Side-chain swaps in a minibinder against a DUF3461 family protein

Target, a DUF3461 family protein from Pseudomonadota: MSKYPTLAEMDITRTEEIRHYTLHQEGKKDVLKIYYKRKKGSFLPERKTFKFGRSVKAVTTGNQDNPVQEVYEISPFLLKALSELDTLLKKHDSVVDKKQHIIERMQQIENEIRSSHEEIRSLLDEL

Starting design, a 78-residue minibinder: SEEEQEEEERRKFKAIKEYAKSFAKSEEEYEKYYDFLAEMGYFDSIKENPIDPDELNKLAKLYEEGEEELIEEYFENQ

Co-folded model of the target and the binder:
């Protein structure tokens, strides 16, 4: 079974390459944009766009001036896809955080070695 | 119901994949057709007013070239 079944239904399988997503509303539709890592030789990131319709629901208000009010509901399928994207990106951020931390620690060690070499050389010069 | 709406969306994506596969001669063509059909949101219109493979290829090429306004005009004039 796929780790991200809803995304798999959308033919989104390159989940490790997803950088972020945006969601905005255009009229009665929700527009999901999924951004991937840039292709080699391109200034523009690879992007996939999906549009989901909303259901219009009439709700009685009890107010005689506005007795019926329209409510637009987000697609349940989209909500599942967003949940999977949030989980995926949380895992990715954790891995990126660990990698960056390791790189920073390596740089610190290199600087400490350089400083120690300079200190030892100075001490030797005093002899 | 929410379950019916989810199943409708699932069936839509499955149908889009099958439709794109039926015309594609390569993985590159499949991705082009799928991206157009899934990302522009016109698959329901195509089910009601089927287009031939040559027209599908033209629309997918326009999408690949970023000519989304021309695609929208096509479907508005159907």
């Amino acid at each position: 079974m796929s780790k991200y079944p809803t995304l798999a239904e959308m033919d989104i399988t390159r989940t490790e390459e997803i950088r972020h997503y945006t969601l905005h509303q255009e009229g009665k539709k929700d527009v999901l944009k999924i951004y991937y890592k840039r292709k080699k030789g391109s200034f523009l990131p690879e992007r996939k766009t999906f549009k989901f319709g909303r259901s219009v629901k009439a709700v009685t208000t009890g107010n005689q001036d506005n007795p019926v009010q329209e409510v637009y509901e987000i697609s349940p399928f989209l909500l599942k896809a967003l949940s999977e994207l949030d989980t995926l990106l949380k895992k990715h951020d954790s891995v990126v955080d660990k990698k960056q931390h390791i790189i920073e620690r390596m740089q610190q060690i290199e600087n400490e070695i350089r400083s120690s070499h300079e200190e030892i050389r100075s001490l030797l010069d005093e002899l | 119901s929410e379950e019916e709406q989810e199943e409708e969306e699932r069936r839509k994506f499955k149908a889009i994949k099958e439709y794109a596969k039926s015309f594609a001669k390569s993985e590159e063509e499949y991705e082009k057709y799928y991206d157009f059909l899934a990302e522009m949101g016109y698959f329901d219109s195509i089910k009601e007013n089927p287009i031939d493979p040559d027209e599908l290829n033209k629309l997918a090429k326009l999408y690949e070239e970023g000519e989304e306004e021309l695609i929208e005009e096509y479907f508005e004039n159907q």

The site centred on a hydrophobic patch formed by the target's Met10, Phe50, Phe52 and Phe77, with its charged Glu9, Asp11, Lys48 and Lys80 around the rim. The starting binder met this surface with its first two helices. All structures and binding outcomes here were computed, and none was measured in an experiment.

1. Swapping the binder's phenylalanine 13 to leucine sent predicted binding down. In the first helix, Phe13 had rested against all four residues of the hydrophobic patch, whereas the leucine candidate could not be placed reliably on the target. Leucine is also hydrophobic, but probably lacked the reach and broad face needed to cover the patch.

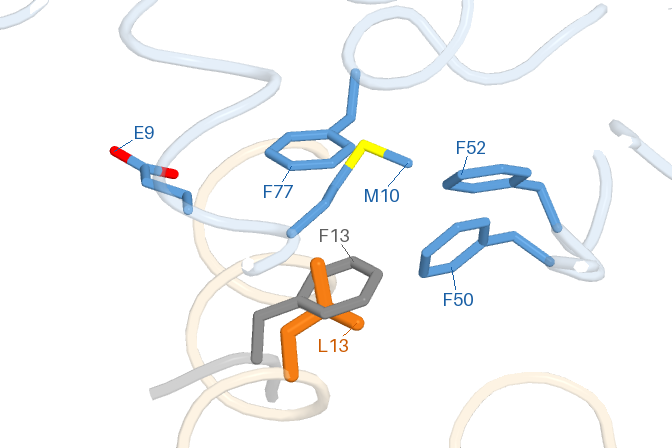
Phenylalanine 13 to leucine, with the old side chain in gray, the new one in orange, and target Glu9, Met10, Phe50, Phe52 and Phe77 in blue. Dashes in these pictures mark polar contacts in a single prediction; the text goes by what most predictions agree on, which may be fewer bonds.

2. Judged against the working design, still the starting sequence, arginine 10 to histidine with tyrosine 30 to lysine gave weaker predicted binding. The binder's Arg10, in the first helix, had formed a salt bridge with target Glu9, and its Tyr30, in the second, had hydrogen-bonded to target Asp11. No dependable complex emerged. Either rim contact might have mattered, and the two swaps could not be separated.

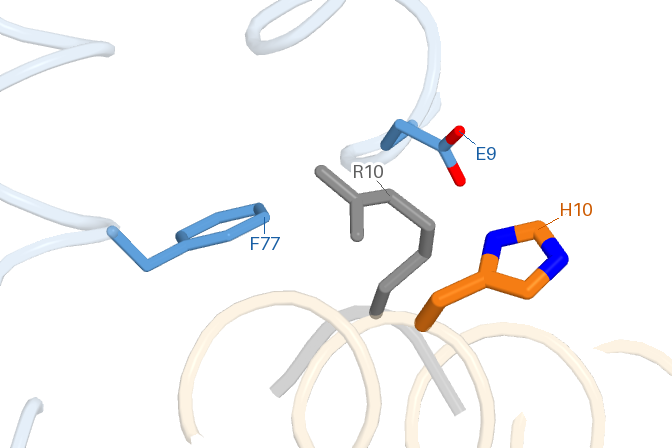
Arginine 10 to histidine, laid onto the earlier design's pose, near target Glu9 and Phe77.

3. The glutamine 5 to lysine candidate, modelled with the target, seemed no different as a binder. Gln5, in the first helix, had hydrogen-bonded to target Ser55 and leaned on Pro76, while lysine only grazed Ser55. Those contacts apparently contributed little, and the swap was not kept.

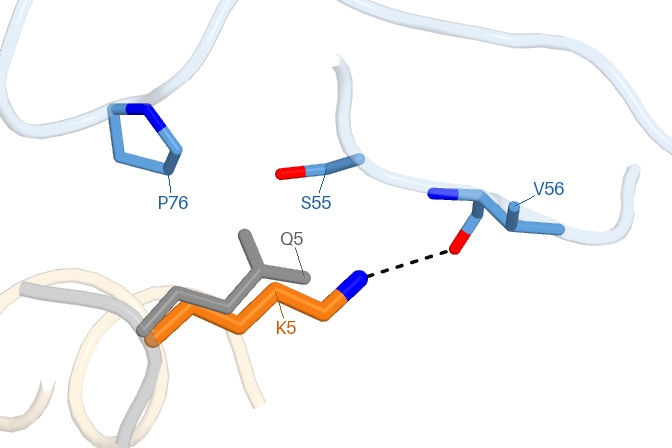
Glutamine 5 to lysine, beside target Ser55, Val56 and Pro76.

4. Glutamate 39 to threonine was compared with the working design, and its predicted binding was judged about equivalent. Both residues lay against target Lys48 and Thr49 from the second helix, and a salt bridge appeared between binder Glu68 and target Arg47. The negative charge at position 39 looked dispensable, but threonine was not adopted.

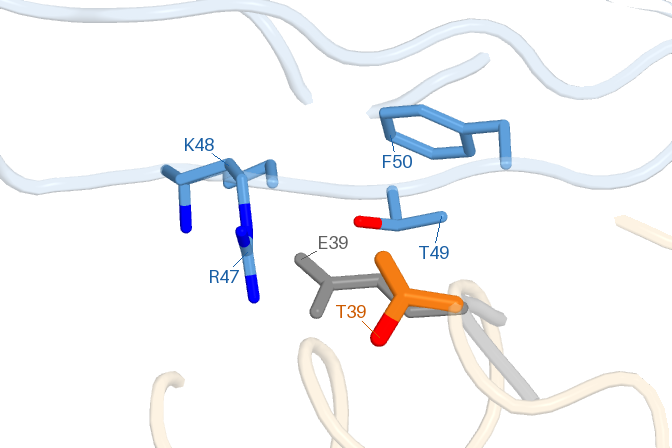
Glutamate 39 to threonine, beside target Arg47, Lys48, Thr49 and Phe50.

5. Glutamate 39 to valine made the binder less sticky in the prediction. There was no trustworthy docked arrangement from which to read new contacts. Valine is nearly threonine's shape, with a methyl replacing the hydroxyl, so a wholly nonpolar side chain may have been a poor neighbour for target Lys48 and Thr49.

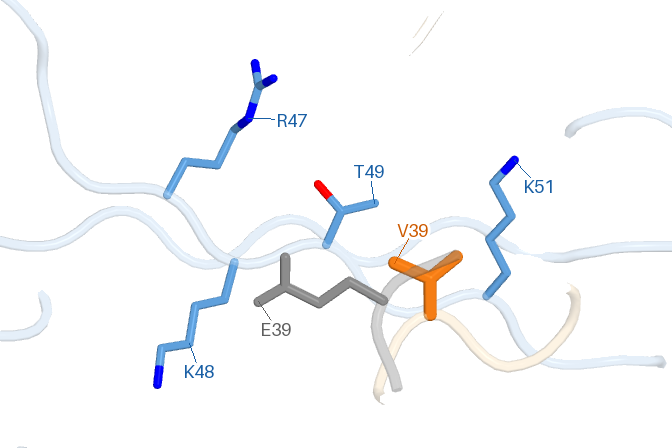
Glutamate 39 to valine, beside target Arg47, Lys48, Thr49 and Lys51.

6. Modelling suggested that glutamate 39 to isoleucine loosened binding. Again, the binder found no convincing position on the target. Since the similarly branched threonine had been tolerated, greasiness beside this polar stretch of target strand was a likelier cause than branching alone.

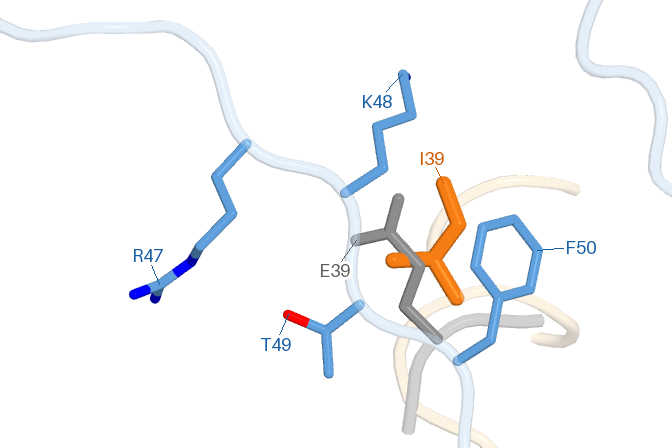
Glutamate 39 to isoleucine, with target Arg47, Lys48, Thr49 and Phe50.

7. With glutamate 6 to aspartate, predicted binding stayed put. The shorter acid in the first helix preserved the salt bridge to target Lys80 and traded contact with target Pro76 for Phe77. Either length seemed able to deliver the charge, and the working design retained Glu6.

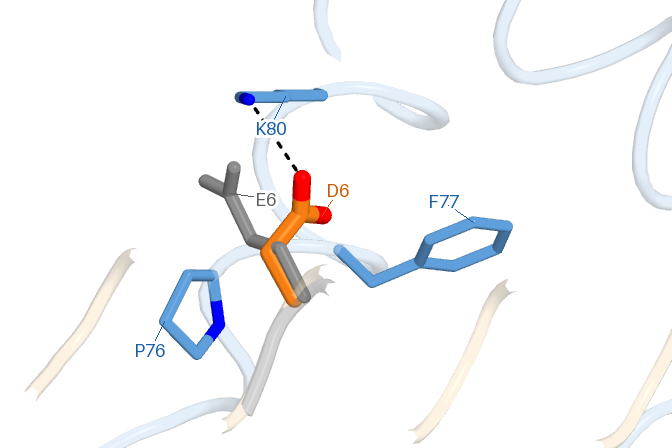
Glutamate 6 to aspartate, near target Pro76, Phe77 and Lys80.

8. Relative to the working design, glycine 41 to aspartate improved predicted binding. This binder loop position had made no lasting contact, but aspartate formed a salt bridge with target Lys29. The added charge pair plausibly outweighed the loss of contact between binder Ala38 and target Phe50. Asp41 was carried forward.

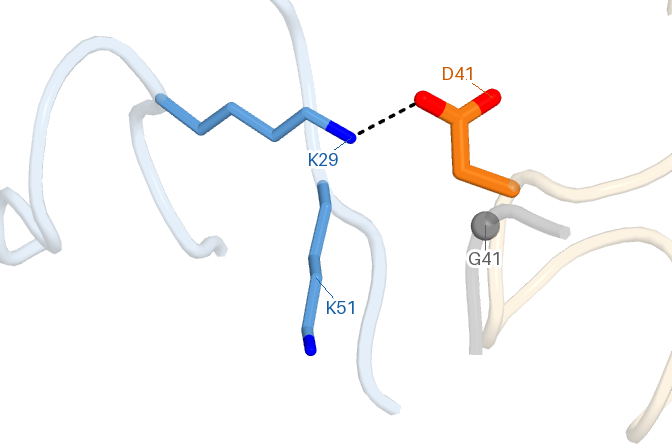
Glycine 41 to aspartate, with target Lys29 and Lys51.

9. The glutamate 2 to proline candidate appeared to be a stronger binder when modelled. Glu2 had touched target Pro76 but also sat near the negatively charged target Glu73. Proline only brushed Pro76, while binder Glu9 gained contact with target Phe52. Removing the repulsion was a likely benefit, and proline is generally well tolerated at the start of a helix. Pro2 joined the working design.

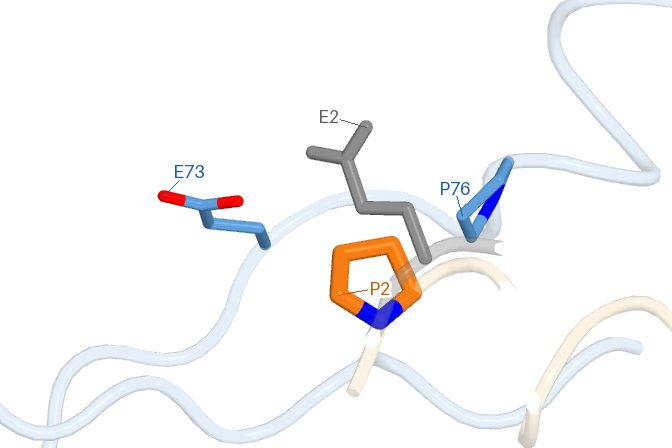
Glutamate 2 to proline, near target Glu73 and Pro76.

10. Tyrosine 30 to phenylalanine was assessed next, and its computed binding was worse. Removing the hydroxyl eliminated the hydrogen bond to target Asp11 and left the ring scarcely in contact with it. Binder Lys17 also lost its packing against target Glu9. The result suggested that Asp11 needed a hydrogen-bond donor here, so Tyr30 stayed.

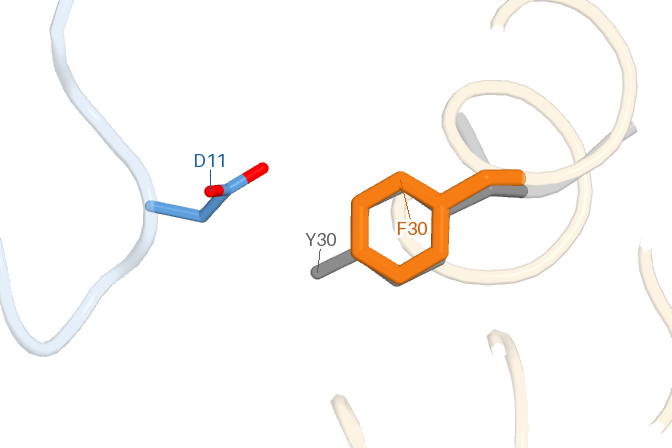
Tyrosine 30 to phenylalanine, beside target Asp11.

11. Glutamate 39 to glycine rendered the modelled binder stickier. Glutamate had lain against target Lys48 and Thr49 and hydrogen-bonded to the latter's backbone, while glycine merely skimmed Thr49 and Lys51. However, binder Tyr34 and Ala38 now met target Phe50, and binder Asp41 settled against target Lys29, although binder Glu9 left target Phe52. Removing the side chain may have let the second helix seat more closely, despite glycine's usual cost to helix stability. Gly39 was kept.

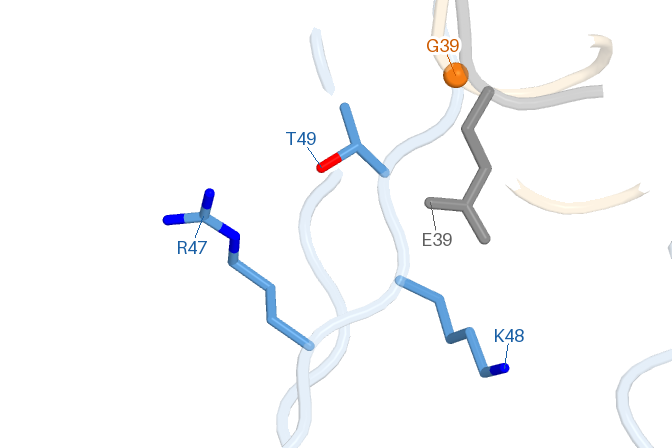
Glutamate 39 to glycine, beside target Arg47, Lys48 and Thr49.

12. The modelled complex suggested that glutamate 9 to alanine with tyrosine 34 to phenylalanine left binding essentially unchanged. In the binder's first helix, Ala9 still touched target Phe77. In the second, Phe34 retained contact with target Met10, Asp11 and Phe50 but lost the hydrogen bond to the Met10 backbone. Packing may have been the main job at both positions, though opposing effects could have cancelled. Neither swap was retained.

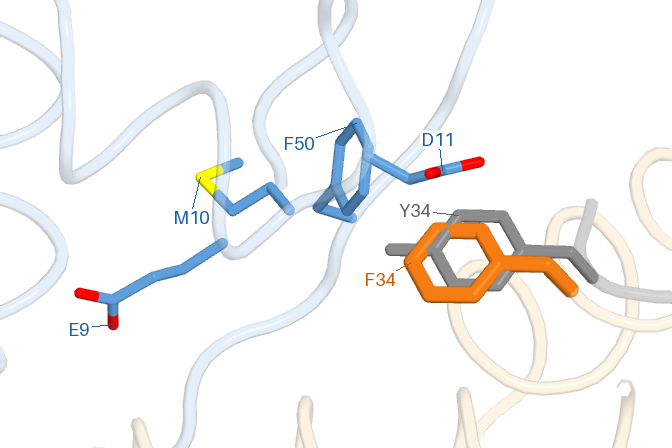
Tyrosine 34 to phenylalanine, among target Glu9, Met10, Asp11 and Phe50.

13. With aspartate 41 to isoleucine, predicted binding fell sharply. The salt bridge to target Lys29 vanished, and isoleucine found no stable partner. Other contacts shifted too: binder Asp35 lost its bridge to target Lys48, and binder Tyr34 came off target Phe50. By this stage, the loop's charge pair may have been helping to hold the second helix in place.

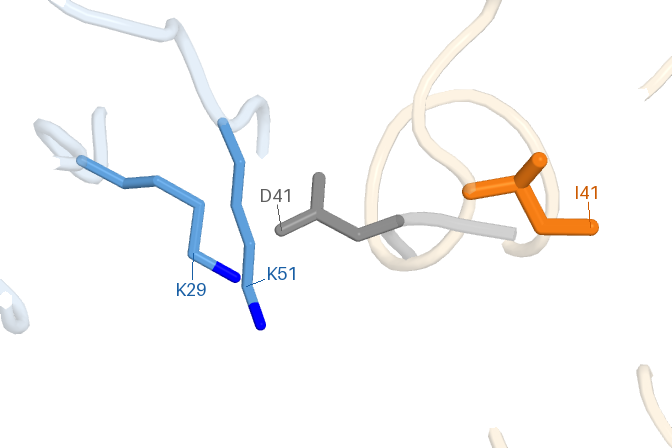
Aspartate 41 to isoleucine, with target Lys29 and Lys51.

14. Retried on the updated working design, phenylalanine 13 to leucine diminished predicted binding. Leucine reached target Met10 and Phe77 but missed Phe50 and Phe52, and binder Lys12 ended up near the like-charged target Lys29. This supported the idea that the aromatic ring was needed to span the patch.

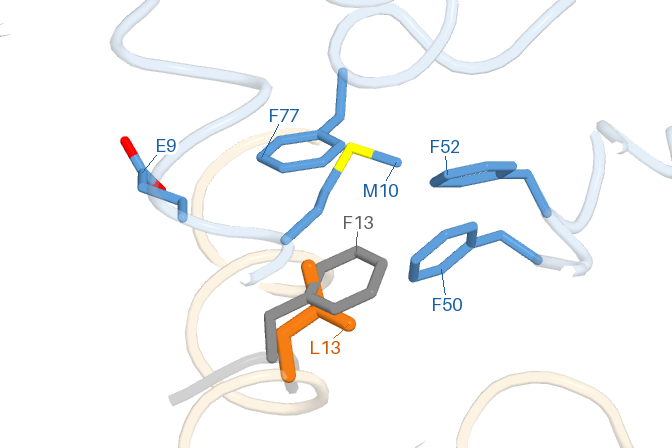
Phenylalanine 13 to leucine, facing target Met10, Phe50, Phe52 and Phe77.

15. The glutamate 18 to serine candidate looked like a weaker binder in the model. Neither residue at this first-helix position contacted the target consistently, so direct contacts did not explain the result. Elsewhere, binder Lys17 lost its hydrogen bond to the target Glu9 backbone, and charge pairings around target Asp11 and Lys48 changed. Serine's lower helix propensity was one possible indirect cause.

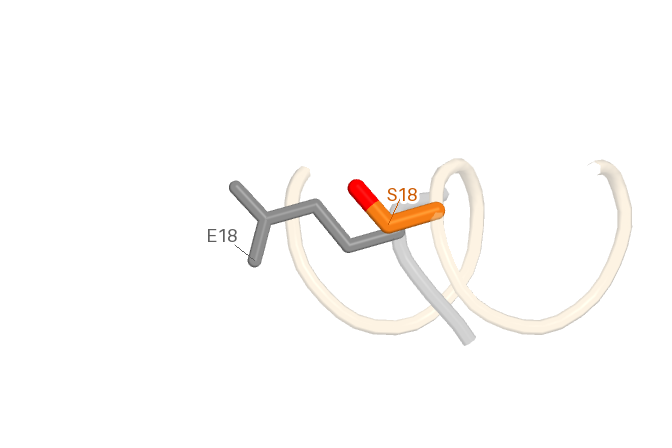
Glutamate 18 to serine, with no target residue close enough to be drawn.

16. Phenylalanine 13 to methionine was weighed against the working design, and its predicted binding was far worse. Of the hydrophobic patch, only target Met10 remained in contact. A new salt bridge from binder Lys17 to target Asp11 did not compensate. A slender, flexible chain was apparently a poor substitute for a rigid ring among the target's phenylalanines.

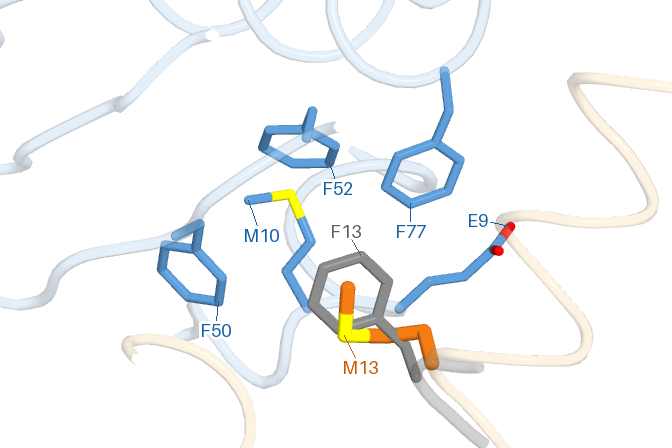
Phenylalanine 13 to methionine, facing target Met10, Phe50, Phe52 and Phe77.

17. Tyrosine 63 to lysine left the binder much less sticky, according to the prediction. Both side chains only grazed target Thr49 from the fourth helix, which hardly accounted for so large an effect. Losses appeared elsewhere, including binder Tyr34 against target Phe50 and binder Asp35 against target Lys48. Tyr63 may have supported the binder's own fold in a way that charged lysine could not.

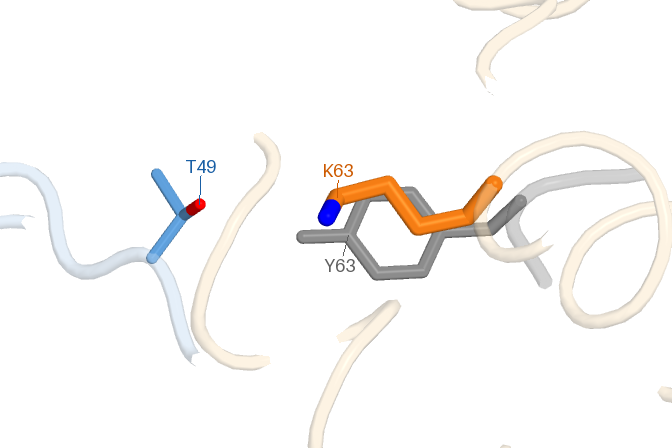
Tyrosine 63 to lysine, near target Thr49.

18. Modelling indicated that glutamate 9 to aspartate with lysine 17 to isoleucine tightened binding. In the binder's first helix, Asp9 stayed against target Phe77 and added a hydrogen bond to target Ser75. Ile17 kept contact with target Asp11 but gave up the hydrogen bond to the target Glu9 backbone. Binder Gln5 exchanged its hydrogen bond to target Ser55 for packing against Arg54 and Ser75, binder Glu6 met target Pro76, and binder Tyr34 lost its packing against target Met10. The first helix may have fitted more snugly, but neither swap could be credited alone. Both were kept.

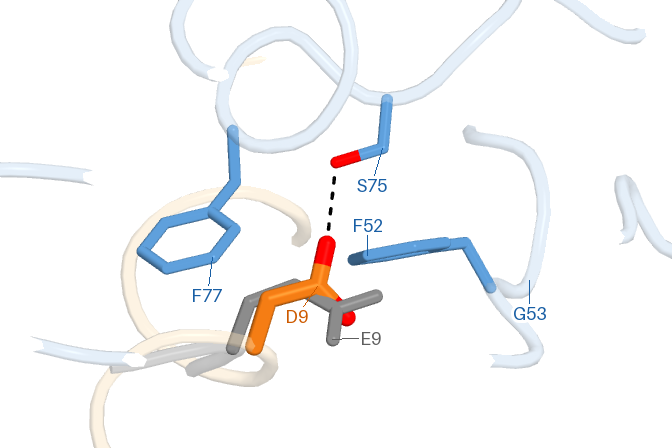
Glutamate 9 to aspartate, among target Phe52, Gly53, Ser75 and Phe77.

The best design overall combined glutamate 2 to proline, glutamate 9 to aspartate, lysine 17 to isoleucine, glutamate 39 to glycine and glycine 41 to aspartate. It was predicted to bind far better than the start, and its interface was modelled with confidence.

Final design: SPEEQEEEDRRKFKAIIEYAKSFAKSEEEYEKYYDFLAGMDYFDSIKENPIDPDELNKLAKLYEEGEEELIEEYFENQ

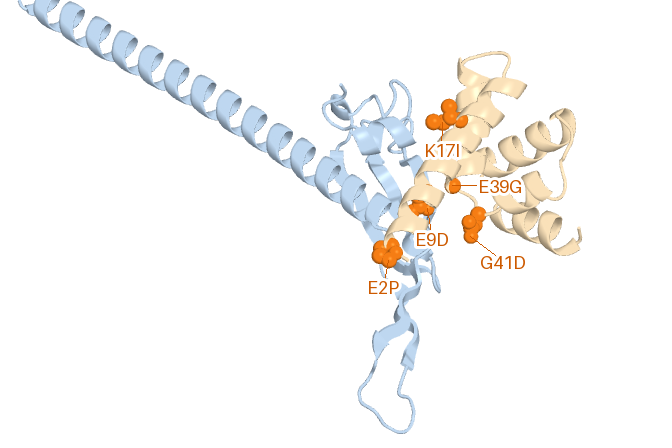
The whole final complex, with the target in pale blue, the binder in pale orange and side chains that differ from the start as orange spheres.

Taken together, the predictions favored a binder with phenylalanine at position 13, spanning target Met10, Phe50, Phe52 and Phe77. Around it, they favored a tyrosine hydroxyl at 30 for target Asp11 and an aspartate at 41 for target Lys29. Either acid served at position 6, opposite target Lys80, and an aromatic ring at 34 lay against target Phe50. Binder Arg10 and Asp35 paired with target Glu9 and Lys48, respectively, though neither was tested alone. The models also preferred proline to glutamate at 2, near target Glu73, and favored glycine at 39 and the combination of Asp9 with Ile17.

The binder changes they argued against were leucine or methionine at 13, removal of the hydroxyl at 30, valine or isoleucine at 39, and isoleucine in place of the acid at 41. They also favored keeping Glu18 over serine and Tyr63 over lysine, even though those positions made little or no contact with the target.